Designing a minibinder for a single-stranded DNA-binding protein

The target is the single-stranded DNA-binding protein from Herpetosiphon.

Target sequence: MASDVNLVVIEGRVVNEPEVKVTLGNTSLTTFRIANHRWIPGGEGREGREEVNFLAVSCWGNVADRVAQRVSKGCKVVVKGRWQVRQWQDAESGQQREGHELVADDVAVTHEPRGAER

The starting binder, 64 residues in two helices: SELEERYQEMVKQFREMDEQLDEMEEEFRRNGGDPELEEQLDEFEEQFFEFIEEMYELWLELQS

Predicted structure:
């Protein structure tokens, strides 16, 4: 009955204005993407380098409502949640597709840009 | 590849712009919200956020 551990904590800059929906079951859904930056140290004759990963985030219910009110493009956030894989078959090609996202349990704003709404 | 090289240049620039934004935000706060610094900050943020969207689009292209 217990689930396996699935916990992700990631910081990043919000790439786009969060998109807000209400599902048929009257549940709020808010989605956005973050840019996560990492410095990769050098070694063995290699120079260090920068890396950016882009991660999709989905928020449901009360989390979705809070994010919709507090998060805007350019905010720096910390997302705590779980890794979710979705799979579907492309109707046109018949190919199996998969998408990856973080399902947020909490989103904390660590920096608000000057142009962010209240 | 050429696209990958361009993307890697944008990634380096992303870090530099993010650091510059942090510095500009701190300077703005230290100077009691100086209107000239406010204008500079607003302009830089707009440029930076647009840059992030462009970087994401190039990253998507590299994933295909």
């Amino acid at each position: 009955m217990a689930s396996d551990v699935n916990l992700v904590v990631i910081e990043g800059r919000v790439v786009n204005e969060p998109e807000v929906k209400v599902t048929l079951g009257n549940t709020s859904l808010t989605t956005f993407r973050i840019a996560n930056h990492r410095w990769i140290p050098g070694g063995e004759g290699r120079e260090g380098r920068e890396e950016v990963n882009f991660l999709a985030v989905s928020c449901w219910g009360n989390v979705a409502d809070r994010v919709a009110q507090r998060v805007s493009k350019g905010c720096k956030v910390v997302v705590k949640g779980r890794w979710q894989v979705r799979q579907w078959q492309d109707a046109e090609s018949g190919q199996q597709r998969e998408g990856h996202e973080l399902v947020a349990d909490d989103v904390a704003v660590t920096h608000e840009p000057r142009g962010a709404e209240r | 590849s050429e696209l990958e090289e361009r993307y890697q240049e944008m990634v380096k620039q992303f870090r530099e712009m993010d650091e510059q934004l942090d510095e500009m935000e701190e300077e703005f706060r230290r100077n009691g919200g100086d209107p000239e610094l406010e204008e500079q900050l607003d302009e830089f943020e707009e440029q930076f956020f647009e840059f992030i969207e462009e970087m994401y689009e190039l990253w998507l292209e590299l994933q295909s």

The site spans several strands and their neighboring loops. Target V52 and F54 offer a hydrophobic patch, while target R13, R33, K73, K76 and R114 supply positive charge. Every structure and binding effect described here is a computational prediction, not a measurement.

At the start, the binder's first helix sets V11 and F14 against target V52, and its second sets M55, Y56 and W59 against target F54. Each design is made from the best so far, called the incumbent, and compared with it. Substitutions are always in the binder.

The first design models R15->A with E45->D, and the pair appears to leave binding about the same. Binder A15 still touches target H37 and E50 but cannot keep the salt bridge to E50. The shorter binder D45 loses its hydrogen bonds to the backbone of target R114 and G115. These polar links seem dispensable here, and the starting binder remains the incumbent.

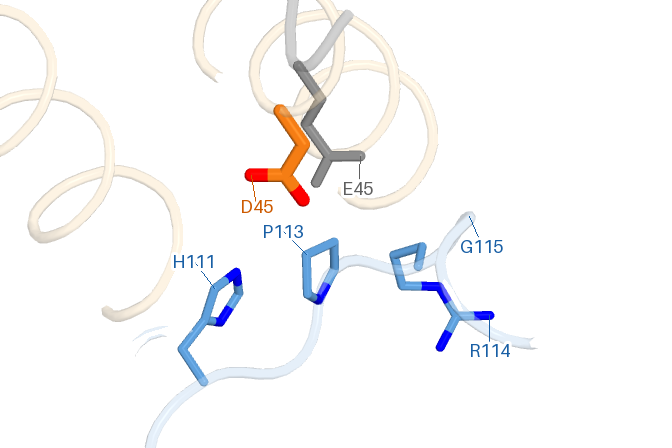
E45->D, with the old side chain in gray, the new in orange, and target H111, P113, R114 and G115 in blue. Throughout, dashed lines are the polar contacts of just the one model drawn; the description keeps to bonds found in a majority of the models.

With R15->F and Y56->W in place, predicted binding falls. Binder F15 gives up the salt bridge to target E50, and binder W56 reaches target V15 but loses the hydrogen bond to target R33. The extra packing may not repay the lost polar contacts.

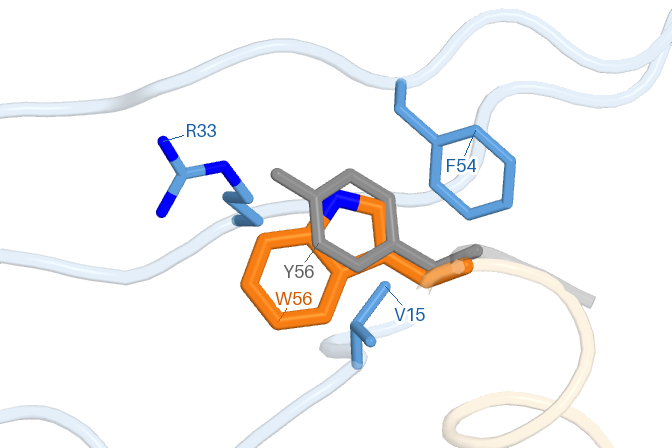
Y56->W beside target V15, R33 and F54.

According to the model, M55->V with W59->Y likely diminishes binding. Binder M55 and W59 both cover target F54, and smaller side chains may leave that ring less buried. The new binder cannot be placed reliably, so this remains a guess.

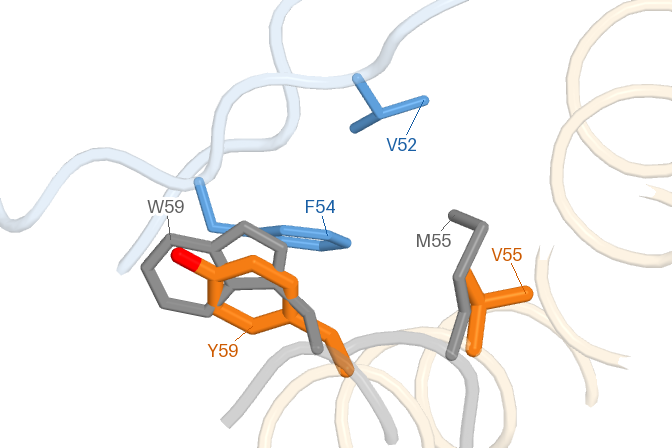
M55->V and W59->Y near target V52 and F54.

F14->Y with F49->D leaves predicted binding essentially unchanged. Binder Y14 keeps the ring's contacts with target A35, H37 and V52. Binder D49 retains target K73 but lets go of G74 and P113, while binder I52 picks up target R13, perhaps in compensation. Neither substitution is kept.

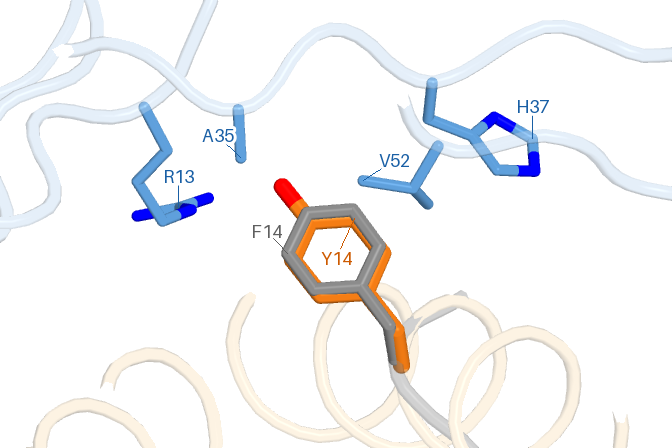
F14->Y among target R13, A35, H37 and V52.

If E45->L and E53->I go ahead, the incumbent is expected to remain the better binder by far. Binder E45 hydrogen-bonds to the backbone of a target loop, and binder E53 pairs with target K73. Hydrocarbon side chains can do neither, which may explain why the model finds no convincing complex.

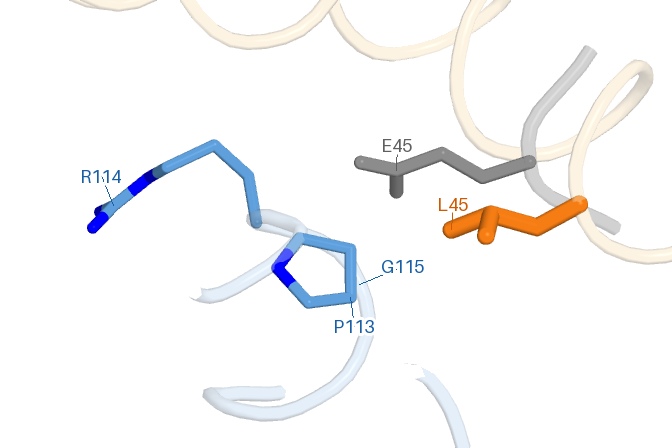
E45->L beside target P113, R114 and G115.

Modeled next are F49->D and Y56->E, which together appear to have little effect on binding. Binder D49 again touches only target K73, while binder E56 replaces a hydrogen bond to target R33 with a salt bridge. A loss and a gain may cancel, or both may be small. The incumbent stays.

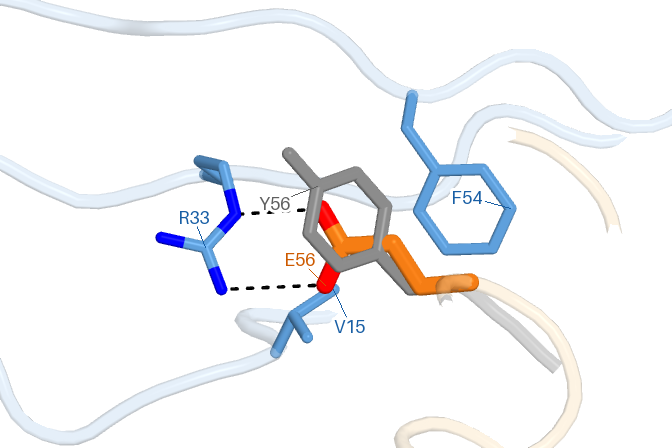
Y56->E with target V15, R33 and F54.

With E38->Q and Y56->K in place, computed binding falls steeply. The first removes a charge that pairs with target R114, and the second puts a positive charge where tyrosine meets target R33. Both plausibly suit this basic surface poorly, though there is no dependable structure to check.

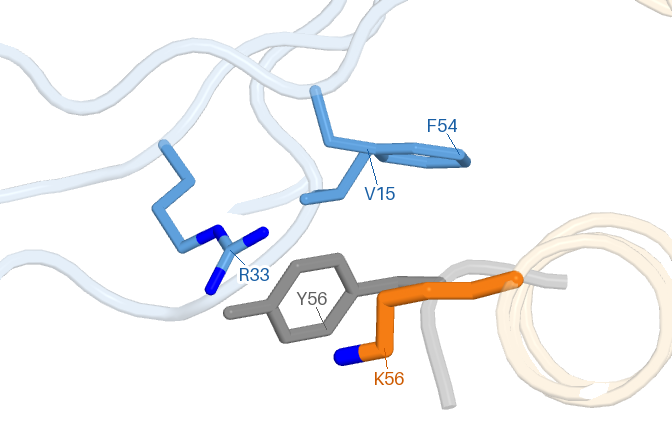
Y56->K near target V15, R33 and F54.

The model suggests that F14->S with F28->V greatly diminishes binding. Binder F14 lies against target A35, H37 and V52, and binder F28 against target R114. Removing both rings probably strips away too much packing surface, although the new binder's position is uncertain.

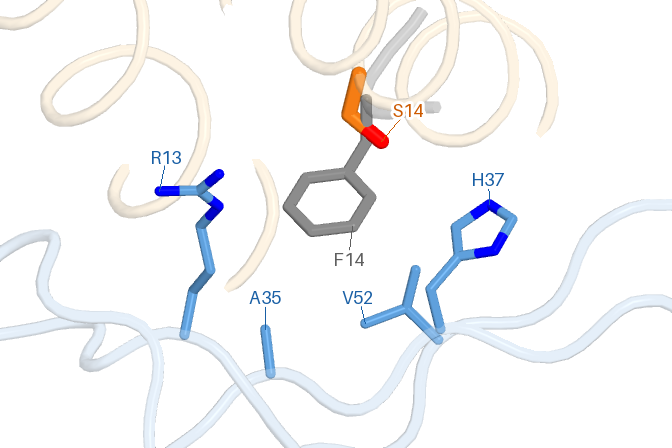
F14->S among target R13, A35, H37 and V52.

E25->Q with Y56->E strengthens predicted binding. Binder E25 only grazes the target, whereas Q25 hydrogen-bonds to target R13 and the backbone of G74 and rests on target P113. An amide can donate hydrogen bonds as well as accept them, which a carboxylate cannot. Binder E56 again pairs with target R33. Elsewhere, binder L21 meets target R13 and binder D22 pairs with target K76, though some contacts with target P113 and R114 go. Either substitution could drive the gain, and both enter the new incumbent.

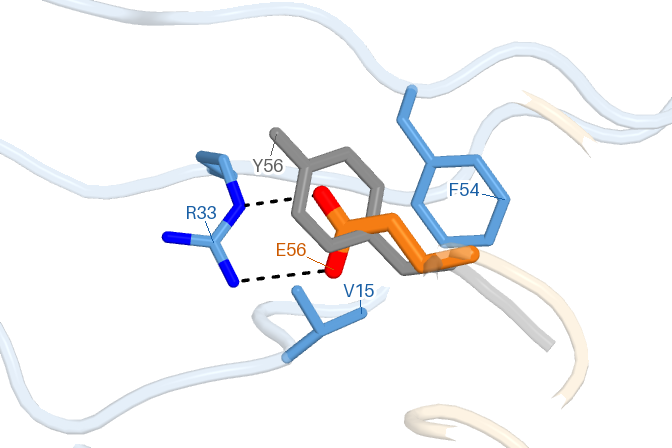
Y56->E alongside target V15, R33 and F54.

If Q8->W and L21->G are made, the incumbent is predicted to stay far ahead. Binder W8 gains packing against target R49, but binder G21 has no side chain to lay against target R13, and binder D18 loses its backbone hydrogen bond to that arginine. Glycine also tends to destabilize helices, which may add to the cost.

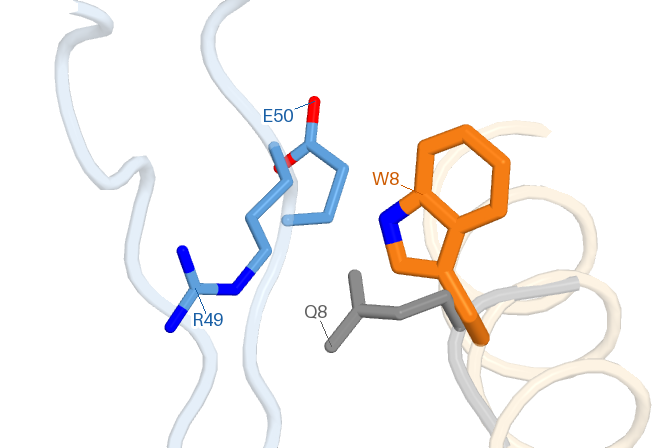
Q8->W beside target R49 and E50.

Here the model tests Q25->M with F49->D, and the pair appears to impair binding severely. Binder M25 loses the hydrogen bonds to target R13 and G74 and merely brushes target E112. Binder D49 leaves target V15 and G74. Since earlier designs tolerate F49->D, the missing amide is the likelier cause, though it is not tested alone.

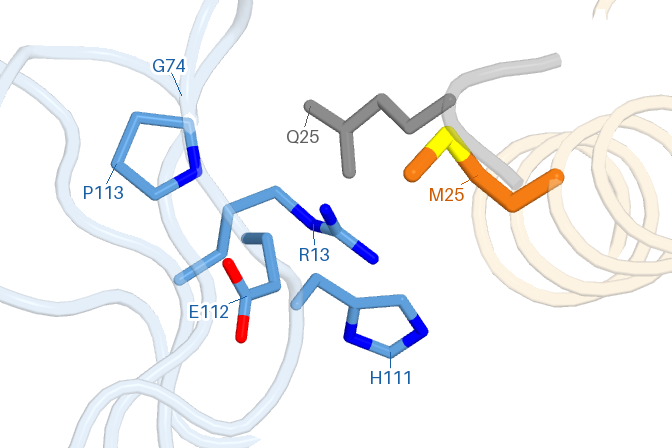
Q25->M among target R13, G74, H111, E112 and P113.

With D18->N and F28->Y in place, predicted binding rises. Binder N18 trades salt bridges to target R13 and K76 for a hydrogen bond to R13, keeping its backbone bond there. Binder Y28 lies on target R114 just as phenylalanine does, while binder Q25 shifts from target P113 to H111 and the backbone of E112. A better fit of the surrounding polar groups may outweigh the lost charge. Both substitutions carry forward.

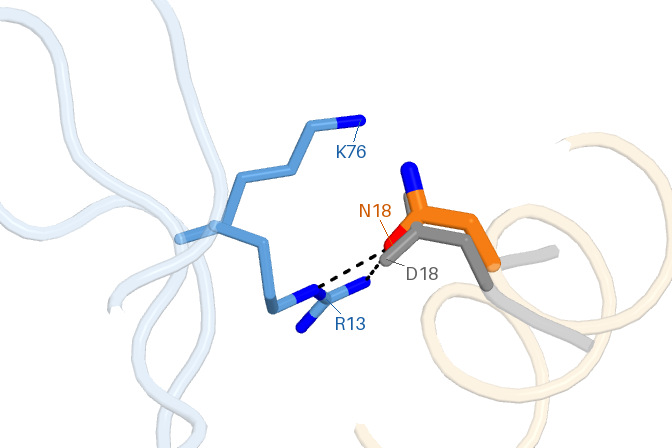
D18->N beside target R13 and K76.

From what the model says, V11->K with L21->R likely diminishes binding a great deal. Each new side chain finds a hydrogen bond to the target backbone, but binder R21 brings its positive charge close to target R13. Binder Y7 and N18 also lose backbone-mediated hydrogen bonds, to target V52 and R13 respectively. Repulsion may be unsettling the first helix.

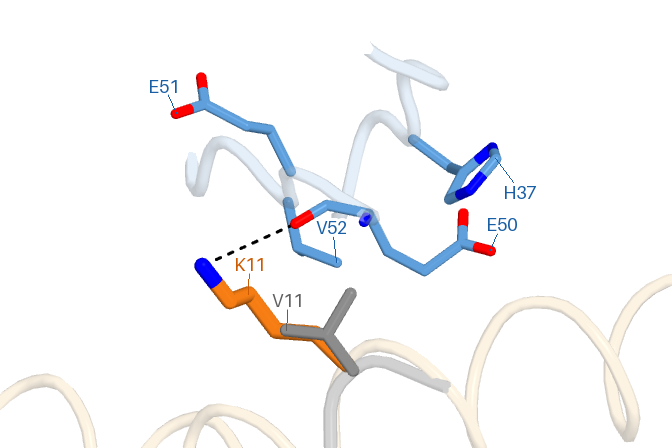
V11->K near target H37, E50, E51 and V52.

K12->Y with E56->Y weakens predicted binding. Binder position 12 hardly reaches target E50 with either side chain. Restoring binder Y56 adds contact with target V15 but exchanges the salt bridge to target R33 for a hydrogen bond, which suggests that the charge is useful.

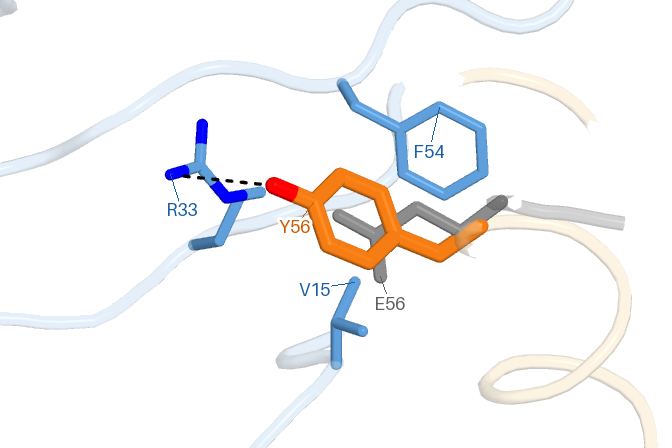
E56->Y with target V15, R33 and F54.

If L21->W and F49->Y go ahead, the incumbent is expected to be much the better binder. Binder L21 and F49 both lean on target R13, and F49 also meets target K73 and G74. Larger side chains may crowd this region, but the modeled placement is too uncertain to show it.

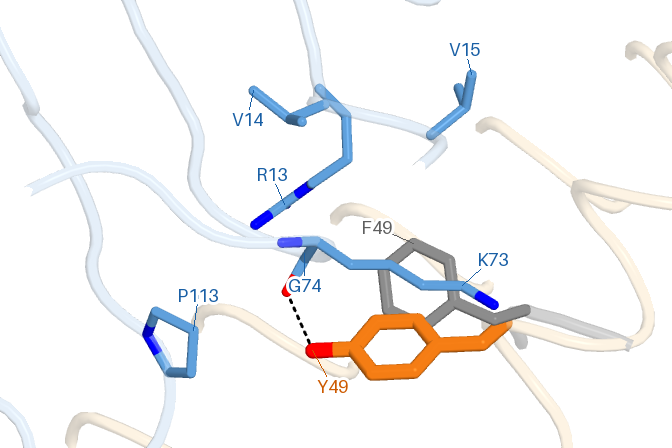
F49->Y among target R13, V15, K73, G74 and P113.

What is modeled next is K12->H with E56->M, and it appears to impair binding. Binder H12 gains a hydrogen bond to target E50. Binder M56 touches target V15 and F54 but abandons R33, and binder W59 loses its hydrogen bonds to target V52 and N53. The losses on the second helix seem to dominate.

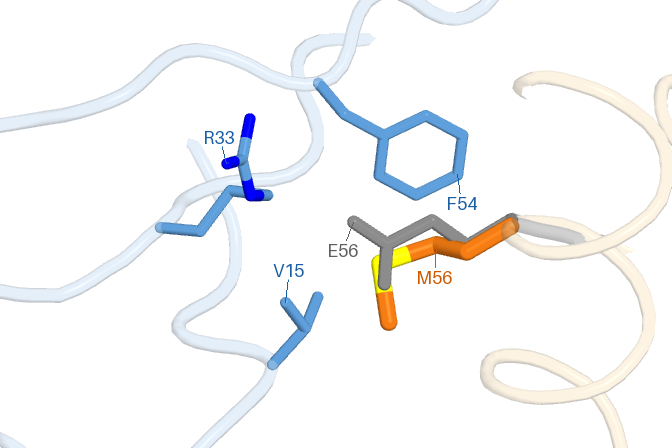
E56->M beside target V15, R33 and F54.

With N18->Y and E56->V in place, computed binding drops sharply, and no trustworthy arrangement emerges. A bulky ring may not fit where binder N18 bonds to target R13, and valine cannot form a salt bridge with target R33. Either could be responsible.

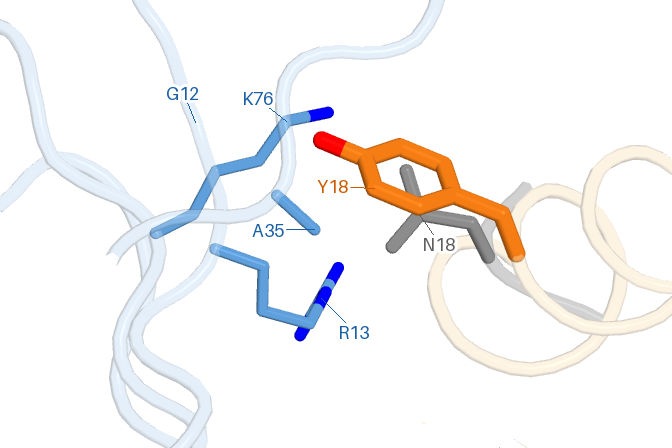
N18->Y near target G12, R13, A35 and K76.

The model indicates that F49->D with E56->Q likely reduces binding by a wide margin. Binder D49 loses target R13 and G74, while the neutral binder Q56 holds target R33 by a hydrogen bond instead of a salt bridge. Losing the ring may cost more in this incumbent, or when that charge goes too, but the contacts do not fully explain so large a drop.

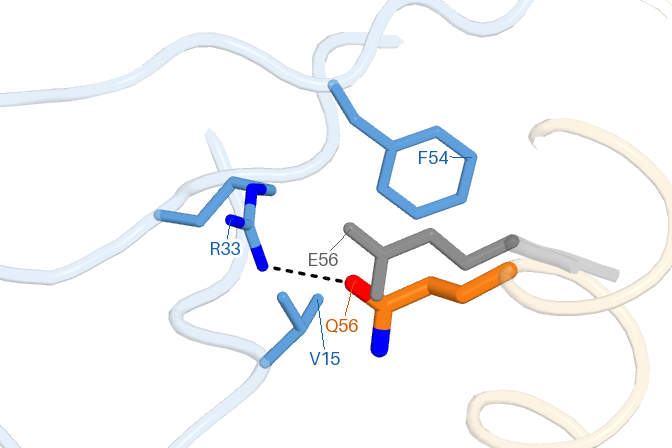
E56->Q with target V15, R33 and F54.

Q8->Y with M55->F strengthens predicted binding. Binder Y8 only skims target E50, while binder F55 covers target V52 and F54, as methionine does. Binder F48 also takes over from F49 against target R13. A rigid ring may fit the hydrophobic patch more snugly, though the contacts do not settle which substitution helps. Both are kept.

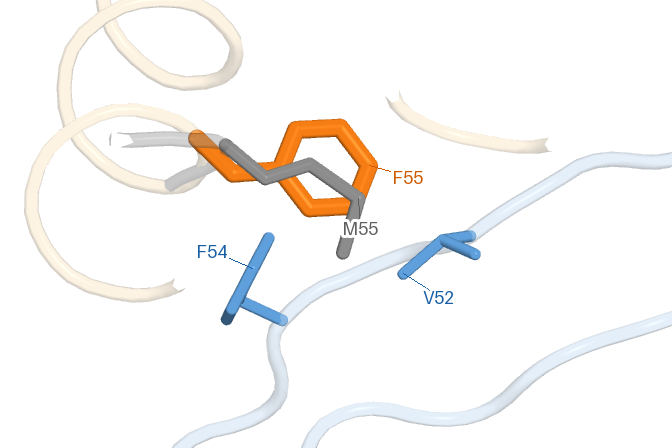
M55->F beside target V52 and F54.

This last design is the best overall and is predicted to bind far better than the start. It carries Q8->Y, D18->N, E25->Q, F28->Y, M55->F and Y56->E.

Final sequence: SELEERYYEMVKQFREMNEQLDEMQEEYRRNGGDPELEEQLDEFEEQFFEFIEEFEELWLELQS

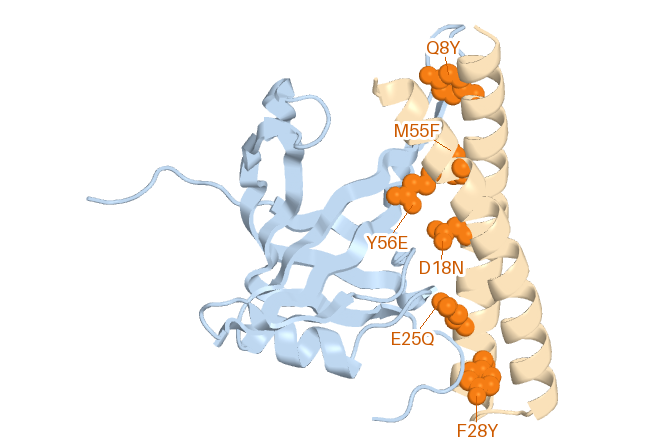
The final complex, with the target in pale blue, the binder in pale orange and the substituted side chains as orange spheres.

The predictions favor generous hydrophobic cover over target V52 and F54, supplied by binder V11 and aromatic rings at positions 14, 55 and 59. Beside that patch, they favor glutamate at binder position 56 to pair with target R33. Around target R13, they favor neutral amides at binder positions 18 and 25, with leucine at 21, phenylalanine at 49 and a nearby acid at 22. Target R114 is held by a ring at binder position 28 and a salt bridge from binder D42.

Because every design changes two residues, these preferences are inferred from pairs. They argue against putting positive charge near target R13 or R33, shrinking the side chains over the hydrophobic patch, placing glycine or bulkier rings next to target R13, and replacing the binder's polar contacts at positions 25, 45, 53 and 56 with nonpolar side chains.